The starting design is a 75-residue minibinder with two helices joined by a loop, set against a largely helical surface of a Streptococcus type I restriction enzyme, or possibly one domain of it. All structures and binding effects described here are computed, not measured.

Target sequence: MTPEQLKASILQRAMEGKLVPQNPNDEPASELLKRIKAEKEKLISEGKIKRDKKETEIFRGDDGKHYGKFADGSTQEIDVPYDIPDTWEWVRIKSIYWNFGQNKPEKSFRYIDTSSIDRKKNIINYKNLQYLSPEQAPSRARKLVSQNSVLFSTVRPYLKNIAVVRELKEYLIASTAFIVLDTLLNETYLKYYLLSDNFINRVNNKSTGTSYPAINDYNFNLLLIALPPLSEQQRIVEAIESALEKVDEYAESYNRLEQLDKEFPDKLKKSILQYAMQGKLVEQDPNDESVEVLLETQISS

Starting binder: MTSIELKLFLIFLAELAKRALDAAESGKMSKEEARKILKTLRDMEELLIAMNKDDEDEEEEEEEEEEEEEEEEEE

Structure prediction before any mutation:
Amino acid sequence: MTPEQLKASILQRAMEGKLVPQNPNDEPASELLKRIKAEKEKLISEGKIKRDKKETEIFRGDDGKHYGKFADGSTQEIDVPYDIPDTWEWVRIKSIYWNFGQNKPEKSFRYIDTSSIDRKKNIINYKNLQYLSPEQAPSRARKLVSQNSVLFSTVRPYLKNIAVVRELKEYLIASTAFIVLDTLLNETYLKYYLLSDNFINRVNNKSTGTSYPAINDYNFNLLLIALPPLSEQQRIVEAIESALEKVDEYAESYNRLEQLDKEFPDKLKKSILQYAMQGKLVEQDPNDESVEVLLETQISS
Amino acid sequence: MTSIELKLFLIFLAELAKRALDAAESGKMSKEEARKILKTLRDMEELLIAMNKDDEDEEEEEEEEEEEEEEEEEE
């Protein structure tokens, strides 16, 4: 298993509620949703965001299945991606975020585009941002960002150009290639959710175009997010980051040992183990010169 | 991660630990570096076991109902 595969597995376990224990004293995710709805209503009343006239709700029926409830009163069964703890909620991603829209730059600004994202660390490379006048602004330089906004690139989403705005000391404008997610969630939890392979695969399935696949805002907003209790989100982030650090240390140690093997080969032992593992996973032809012969040589030595 | 994949990876971690010990004994690696690698490998083993606890519990219940397979080890 590669370090990348192991990191993806850690992330998926976290998104399923299987990385940290449940705490029954946590405020449930349903209470967080109430606060999010209240904050959105406040922002609507202040004229800062627009009301969504077609907001849908998701609920669990008596049969244990999930249903979408539309504003017209209709219901439809929906499939959820995976099981989550009872204190968590499946919700449409639109329900947990807002943004402050677009504006033409009126003064010189730092421009965040998809090339500004370090995809290995999922951070913004602030030192590499273009500094542009309004006259130099690309047509895409329109998205307003806030402290801790999560940026999700809609173009070629499998590239995972996803990061959090951690520094807002300058006038920043993001490309319209991003969905900007302002939220009451832990923004680092949201980043890791958006990075998970299960979610990215669902984004890809809703993307259009052959050479440059992209998801539109409508389809993105309909995708589901697993929402933990807010205090659990922080514990999940800490557990993810601790586990990812252990994977990085493992990768370093593995590479060091592999370098030693290249300098001082123990070729027979390594090859026998690799062949034994391959032979155990694959049906063997009894007429081949066998793994058992090689293993007997190594063990008997 | 499947139960088989977990068992194979734990065997692989044990082999890496043996390689670190052998390197330290032969002088190819300092004892301090080998201890760091062994701690790293132990931390990974503990993480993998913790991550797969629910899956292991289910398999232990099935094995108690009579099906048991021996693992091959290389240590």

The binder's first helix lays Phe9, Phe12, Leu13 and Leu16 over a patch formed by target Tyr250, Tyr254 and Leu257. Its second helix follows the same target helix with Ile37, Thr40, Leu41, Met44 and Leu47, then reaches the target's N-terminal helix with Met51. Salt bridges border this mostly hydrophobic strip, joining binder Arg19 to target Glu258 and Asp261, binder Glu33 to target Arg256, and binder Asp55 to target Arg13. Each candidate mutates the parent sequence, meaning the best design so far.

## Candidate 1: loop and second helix

M29I, K31L and M51W together rank far worse than the start. In the parent sequence, binder Met29 rests on target Leu260, binder Met51 fits against target Ser9 and Ile10, and binder Lys31 has no stable partner. The variant cannot be placed reliably. Tryptophan may be too bulky for the space a flexible methionine fills, but its effect is not isolated.

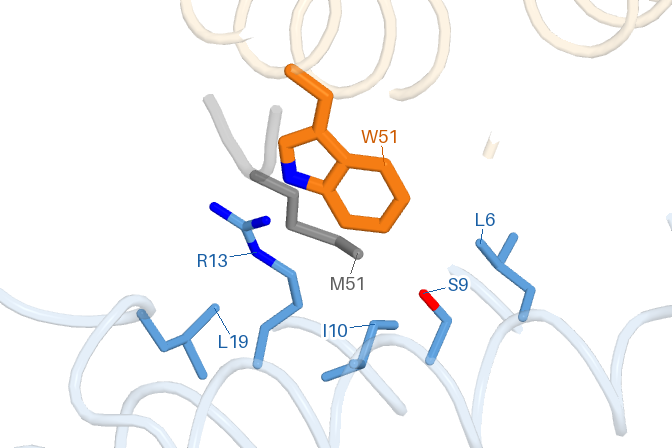
M51W near target Leu6, Ser9, Ile10, Arg13 and Leu19, with the variant overlaid on the earlier pose, the old side chain gray, the new one orange and target residues blue. Only one of the repeated predictions is pictured each time, with dashes for its possible hydrogen bonds; only those that persist from model to model count as bonds in the text.

## Candidate 2: first helix

With F9I and K18R, the design scores far below the parent sequence. Binder Phe9 lies against target Leu6 and Tyr250, whereas isoleucine meets target Met1 in a shifted pose. Binder Leu16 also leaves target Tyr254, and neither side chain at binder position 18 holds a contact. The lost aromatic packing is conspicuous, but the contacts alone do not establish it as the cause.

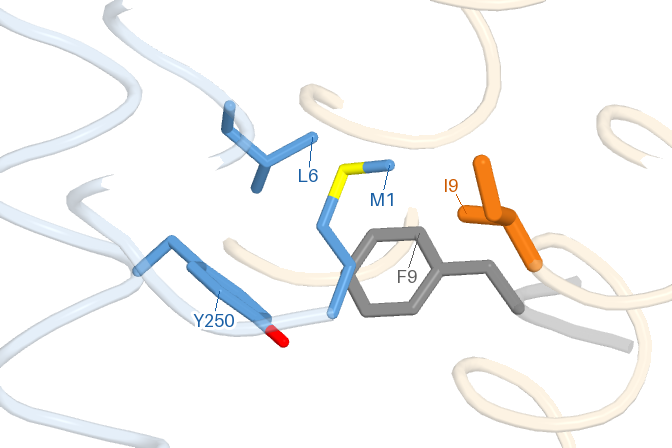
F9I with target Met1, Leu6 and Tyr250.

## Candidate 3: second helix and acidic end

L41I, M44V and E74Y leave the ranking about the same. Binder Ile41 gives up target Tyr250 and only grazes Leu257. The shorter binder Val44 keeps target Leu6 and Tyr250 but loses Lys246 and Val247, while binder position 74 stays unengaged. As the pose moves, other contacts come and go, and gains such as a hydrogen bond from binder Thr40 to target Ser253 may offset the losses. The parent sequence is retained.

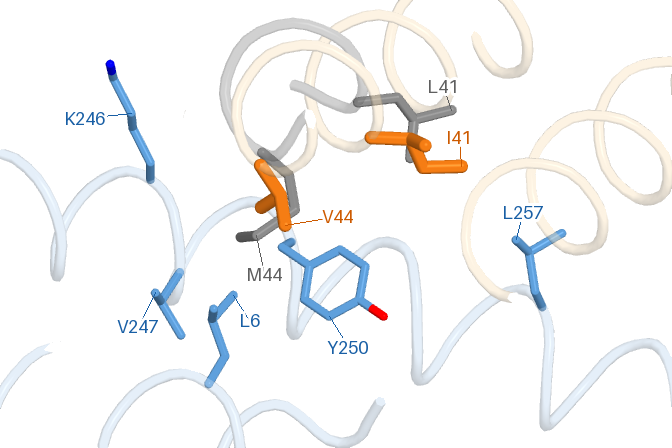
M44V and L41I among target Leu6, Lys246, Val247, Tyr250 and Leu257.

## Candidate 4: interface margins

The combination of L21K, D22N and D54M is predicted to improve binding. Where binder Asp54 only skims target Arg13, methionine lies along the target loop of Lys18, Leu19 and Val20. A flexible nonpolar chain suits that surface and plausibly contributes, though the pose also shifts: binder Lys21 reaches target Thr297, binder Leu38 meets target Ile299, and binder Met51 adds target Leu19. Binder position 22 remains free. All three mutations are carried forward.

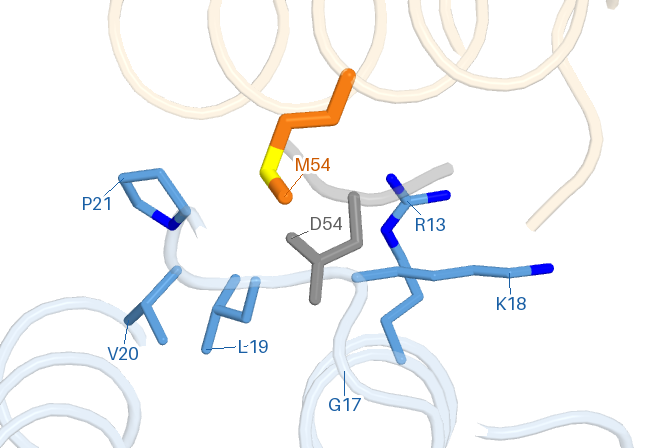
D54M beside target Arg13 and Gly17 through Pro21, with the old binder overlaid on the new pose.

## Candidate 5: the hydrophobic face

F12Y, I37Q and L47K underperform severely in silico, and no dependable pose emerges. In the parent sequence, binder Phe12 sits among target Tyr250, Tyr254 and Leu268, binder Ile37 against target Ser253 and Leu257, and binder Leu47 on target Ala243. Each mutation adds polarity to a packing position, so the cost of burying polar groups is a reasonable joint explanation.

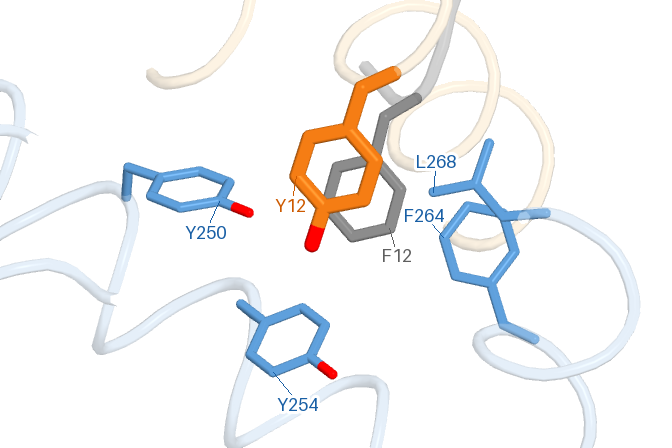
F12Y with target Tyr250, Tyr254, Phe264 and Leu268, the variant superimposed on the earlier pose.

## Candidate 6: positions 16, 21 and 33

Introducing L16V, K21Q and E33R is predicted to impair binding greatly. The variant's placement is uncertain, leaving only the old contacts as evidence. Valine may be too short to span target Tyr250, Tyr254, Leu257 and Phe264 as binder Leu16 does. E33R turns the partner of target Arg256 into a like charge, and K21Q alters the side chain touching target Thr297.

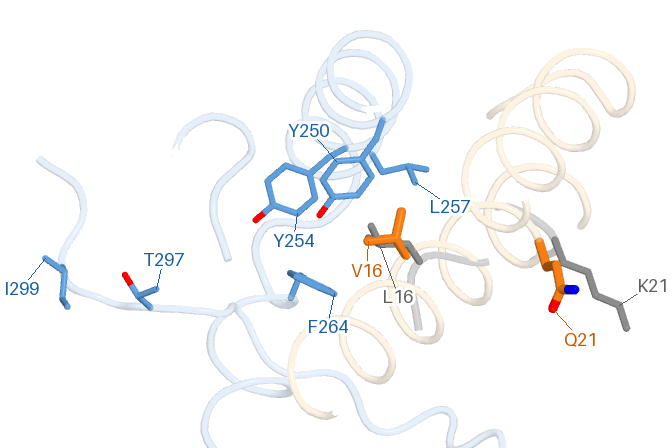
L16V and K21Q with target Tyr250, Tyr254, Leu257, Phe264, Thr297 and Ile299.

## Candidate 7: along the second helix

L47I, M51L and E58R score about level with the parent sequence and are not kept. Binder Ile47 retains target Ala243 and adds Lys246, and binder Leu51 still covers target Arg13 and Leu19, suggesting that both positions accept similar aliphatic chains. E58R loses a salt bridge to target Lys18 and brings positive charge near target Arg13. A new bridge between binder Asp43 and target Lys246 may compensate.

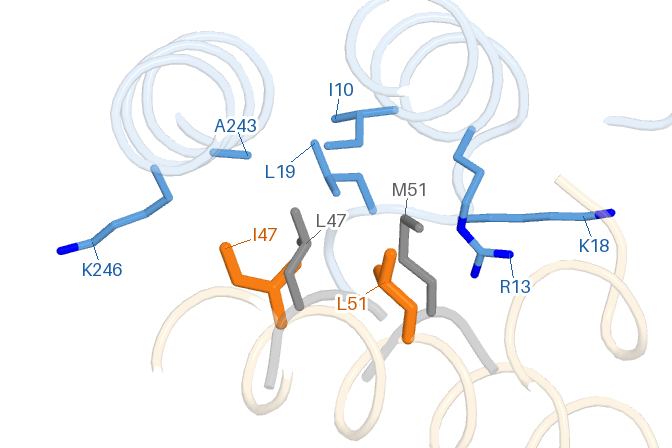
M51L and L47I near target Ile10, Arg13, Lys18, Leu19, Ala243 and Lys246.

## Candidate 8: positions 8, 15 and 55

The candidate carrying L8M, E15R and D55E ranks worse. Local contacts do not explain why: binder Met8 keeps target Leu281 and adds Val282, binder Arg15 brushes target Tyr275, and binder Glu55 preserves the bridge to target Arg13. The cost may lie elsewhere, as binder Met51 leaves target Leu19 and binder Met1 loses a backbone hydrogen bond to target Ser9.

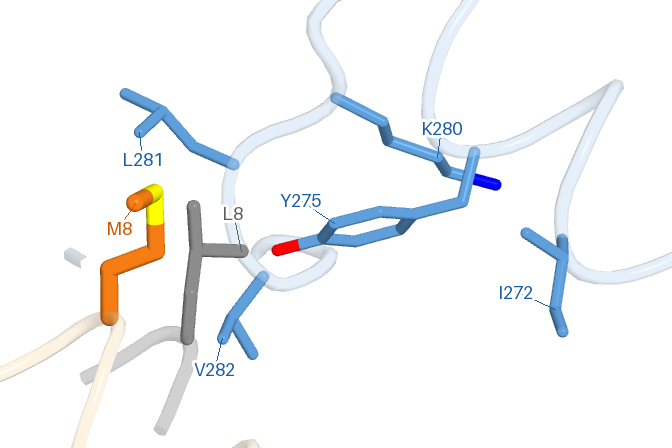
L8M with target Ile272, Tyr275, Lys280, Leu281 and Val282.

## Candidate 9: positions 8, 43 and 47

L8P, D43S and L47I fall far below the parent sequence in the ranking. Binder position 8 loses target Leu281, while binder Ser43 still touches target Lys246 and binder Ile47 repeats its contacts from candidate 7. Since L47I is tolerated there, proline is a likelier cause. It lacks the backbone amide hydrogen a helix uses and may distort the first helix.

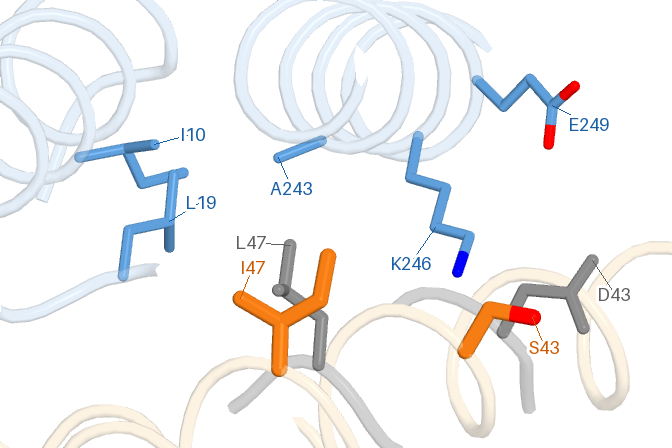
L47I and D43S beside target Ile10, Leu19, Ala243, Lys246 and Glu249.

## Candidate 10: three charged positions

Together, K21W, E33Q and D55Q are predicted to impair binding sharply, and they yield no trustworthy pose. Neutral glutamines cannot reproduce the salt bridges to target Arg256 and Arg13, and tryptophan adds bulk where binder Lys21 meets target Thr297. Alongside candidate 6, this suggests that binder Glu33 matters, although both candidates also replace binder Lys21.

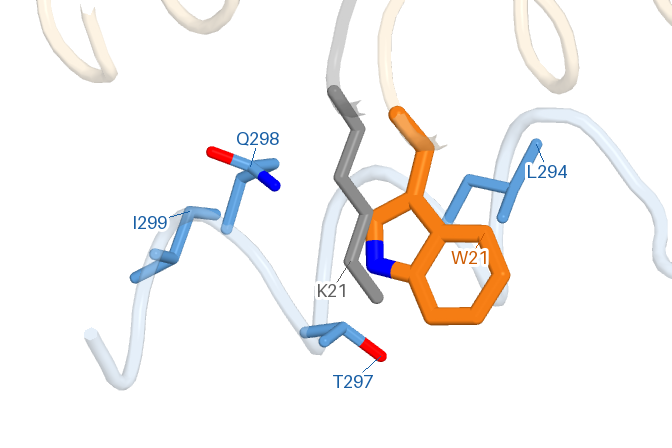
K21W near target Leu294, Thr297, Gln298 and Ile299.

## Candidate 11: positions 8, 41 and 45

L8Y, L41V and E45K rank far worse. In a shifted pose, binder Tyr8 loses target Leu281, and binder Val41 exchanges target Tyr250 for Ile299. Binder position 45 moves from target Val291 to Leu295 and forms a salt bridge with target Glu296. That new charge pair apparently cannot make up for the accompanying changes in packing.

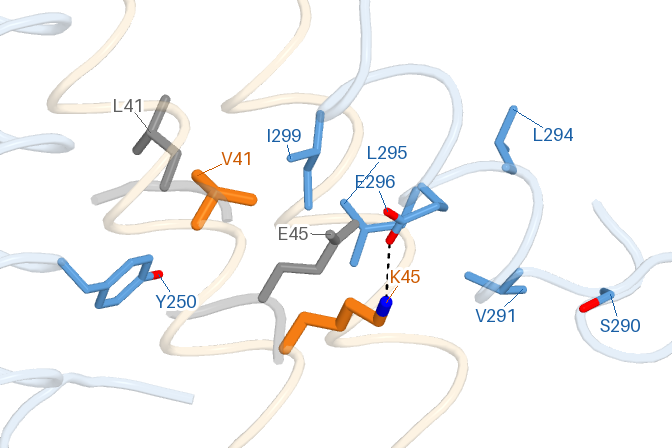
E45K and L41V with target Tyr250, Val291, Leu295, Glu296 and Ile299.

## Candidate 12: the first helix face

With L13V, L16I and R19M, the design heavily underperforms in silico. Binder Val13 no longer reaches target Tyr250, and binder Ile16 trades target Tyr254 for Leu268. Binder Met19 keeps target Phe264 but lacks arginine's charge for pairing with target Glu258. Valine and isoleucine also favor helices less than leucine does, so packing, charge and helix stability could all contribute.

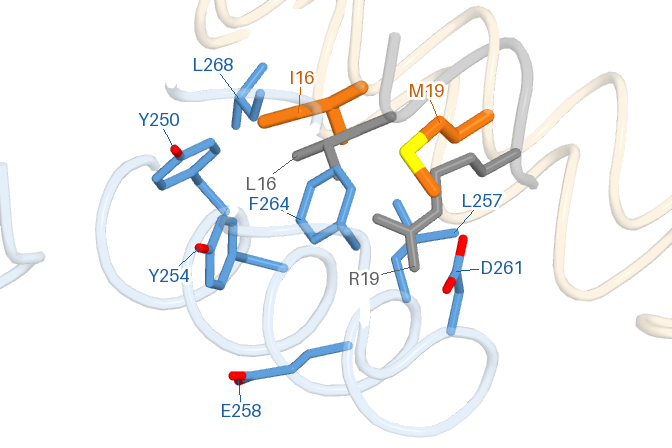
L16I and R19M among target Tyr250, Tyr254, Leu257, Glu258, Asp261, Phe264 and Leu268.

## Candidate 13: positions 6, 9 and 40

L6F, F9K and T40S score above the parent sequence and are carried forward. Binder Ser40 stays against target Glu249 and adds a hydrogen bond to target Ser253, a plausible source of the gain. Binder position 6 has no lasting contact before or after. Binder Lys9 leaves target Leu6 and Tyr250 for Met1, just as isoleucine does in candidate 2, so losing that phenylalanine need not be costly in itself.

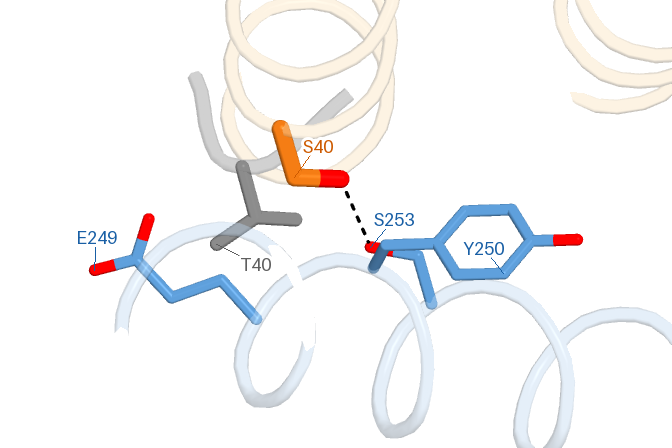
T40S with target Glu249, Tyr250 and Ser253.

## Candidate 14: positions 13, 36 and 58

Adding L13D, K36H and E58D is predicted to impair binding substantially. Binder Asp13 still touches target Tyr250 and even hydrogen-bonds to it, but burying a charge in place of leucine probably costs more than the bond returns. The shorter binder Asp58 loses its bridge to target Lys18, and binder position 36 drops a faint contact with target Glu252. The pose shifts as well.

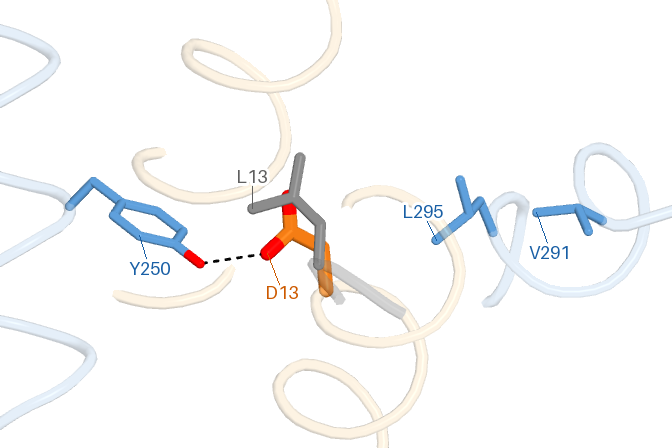
L13D near target Tyr250, Val291 and Leu295.

## Candidate 15: positions 18 and 44

K18A and M44I outperform the parent sequence in silico, and both are kept. Binder Ile44 meets target Leu6, Lys246, Val247 and Tyr250 as methionine does, while binder Ala18 sheds a marginal contact with target Leu294. The pose adjusts, bringing binder Lys28 to target Phe264 and binder Leu47 to target Ile10, at the expense of some first-helix packing. Isoleucine's lower flexibility or alanine's helix preference could help, but the two are not separated.

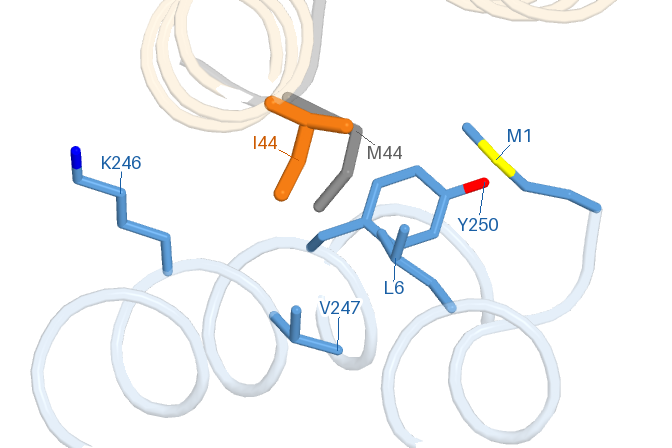
M44I with target Met1, Leu6, Lys246, Val247 and Tyr250.

## The resulting design

Candidate 15 is the best overall, ranking far better than the start with a confidently predicted interface. It carries L6F, F9K, K18A, L21K, D22N, T40S, M44I and D54M.

Final binder: MTSIEFKLKLIFLAELAARAKNAAESGKMSKEEARKILKSLRDIEELLIAMNKMDEDEEEEEEEEEEEEEEEEEE

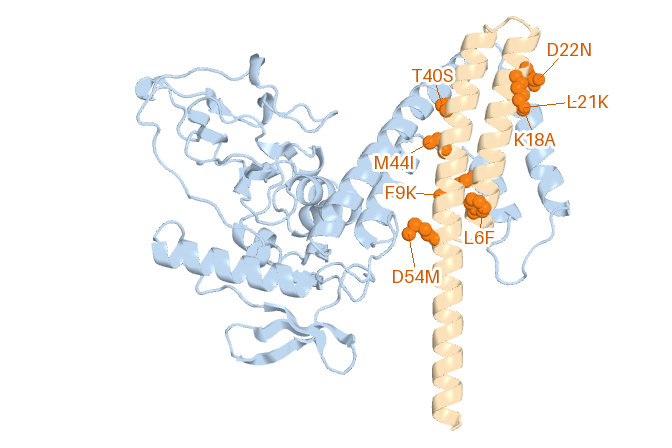
The whole final complex, with the target pale blue, the binder pale orange and side chains that differ from the start as orange spheres.

## What this target wants

The predictions favor a hydrophobic face over target Tyr250, Tyr254 and Leu257, supplied by binder Phe12, Leu13, Leu16, Ile37, Leu41 and Ile44. Nonpolar chains at binder positions 47 and 51 extend it toward target Ile10 and Leu19, and binder Met54 covers the target loop from Lys18 to Val20. A small hydroxyl side chain at binder position 40 suits target Ser253.

At the edges, the favored designs keep binder Glu33 opposite target Arg256, binder Asp55 opposite target Arg13, and binder Arg19, which in the final model hydrogen-bonds to the backbone of target Leu257. Binder position 9 need not be aromatic.

The predictions disfavor polar or charged groups within the hydrophobic face, valine in place of binder Leu13 or Leu16, proline in the first helix, tryptophan at binder position 51, and neutralizing or reversing the acids that face target arginines. Every candidate replacing binder Leu8 also ranks worse. Because mutations always come in groups, these preferences are inferences from combinations, and none is established for a single position.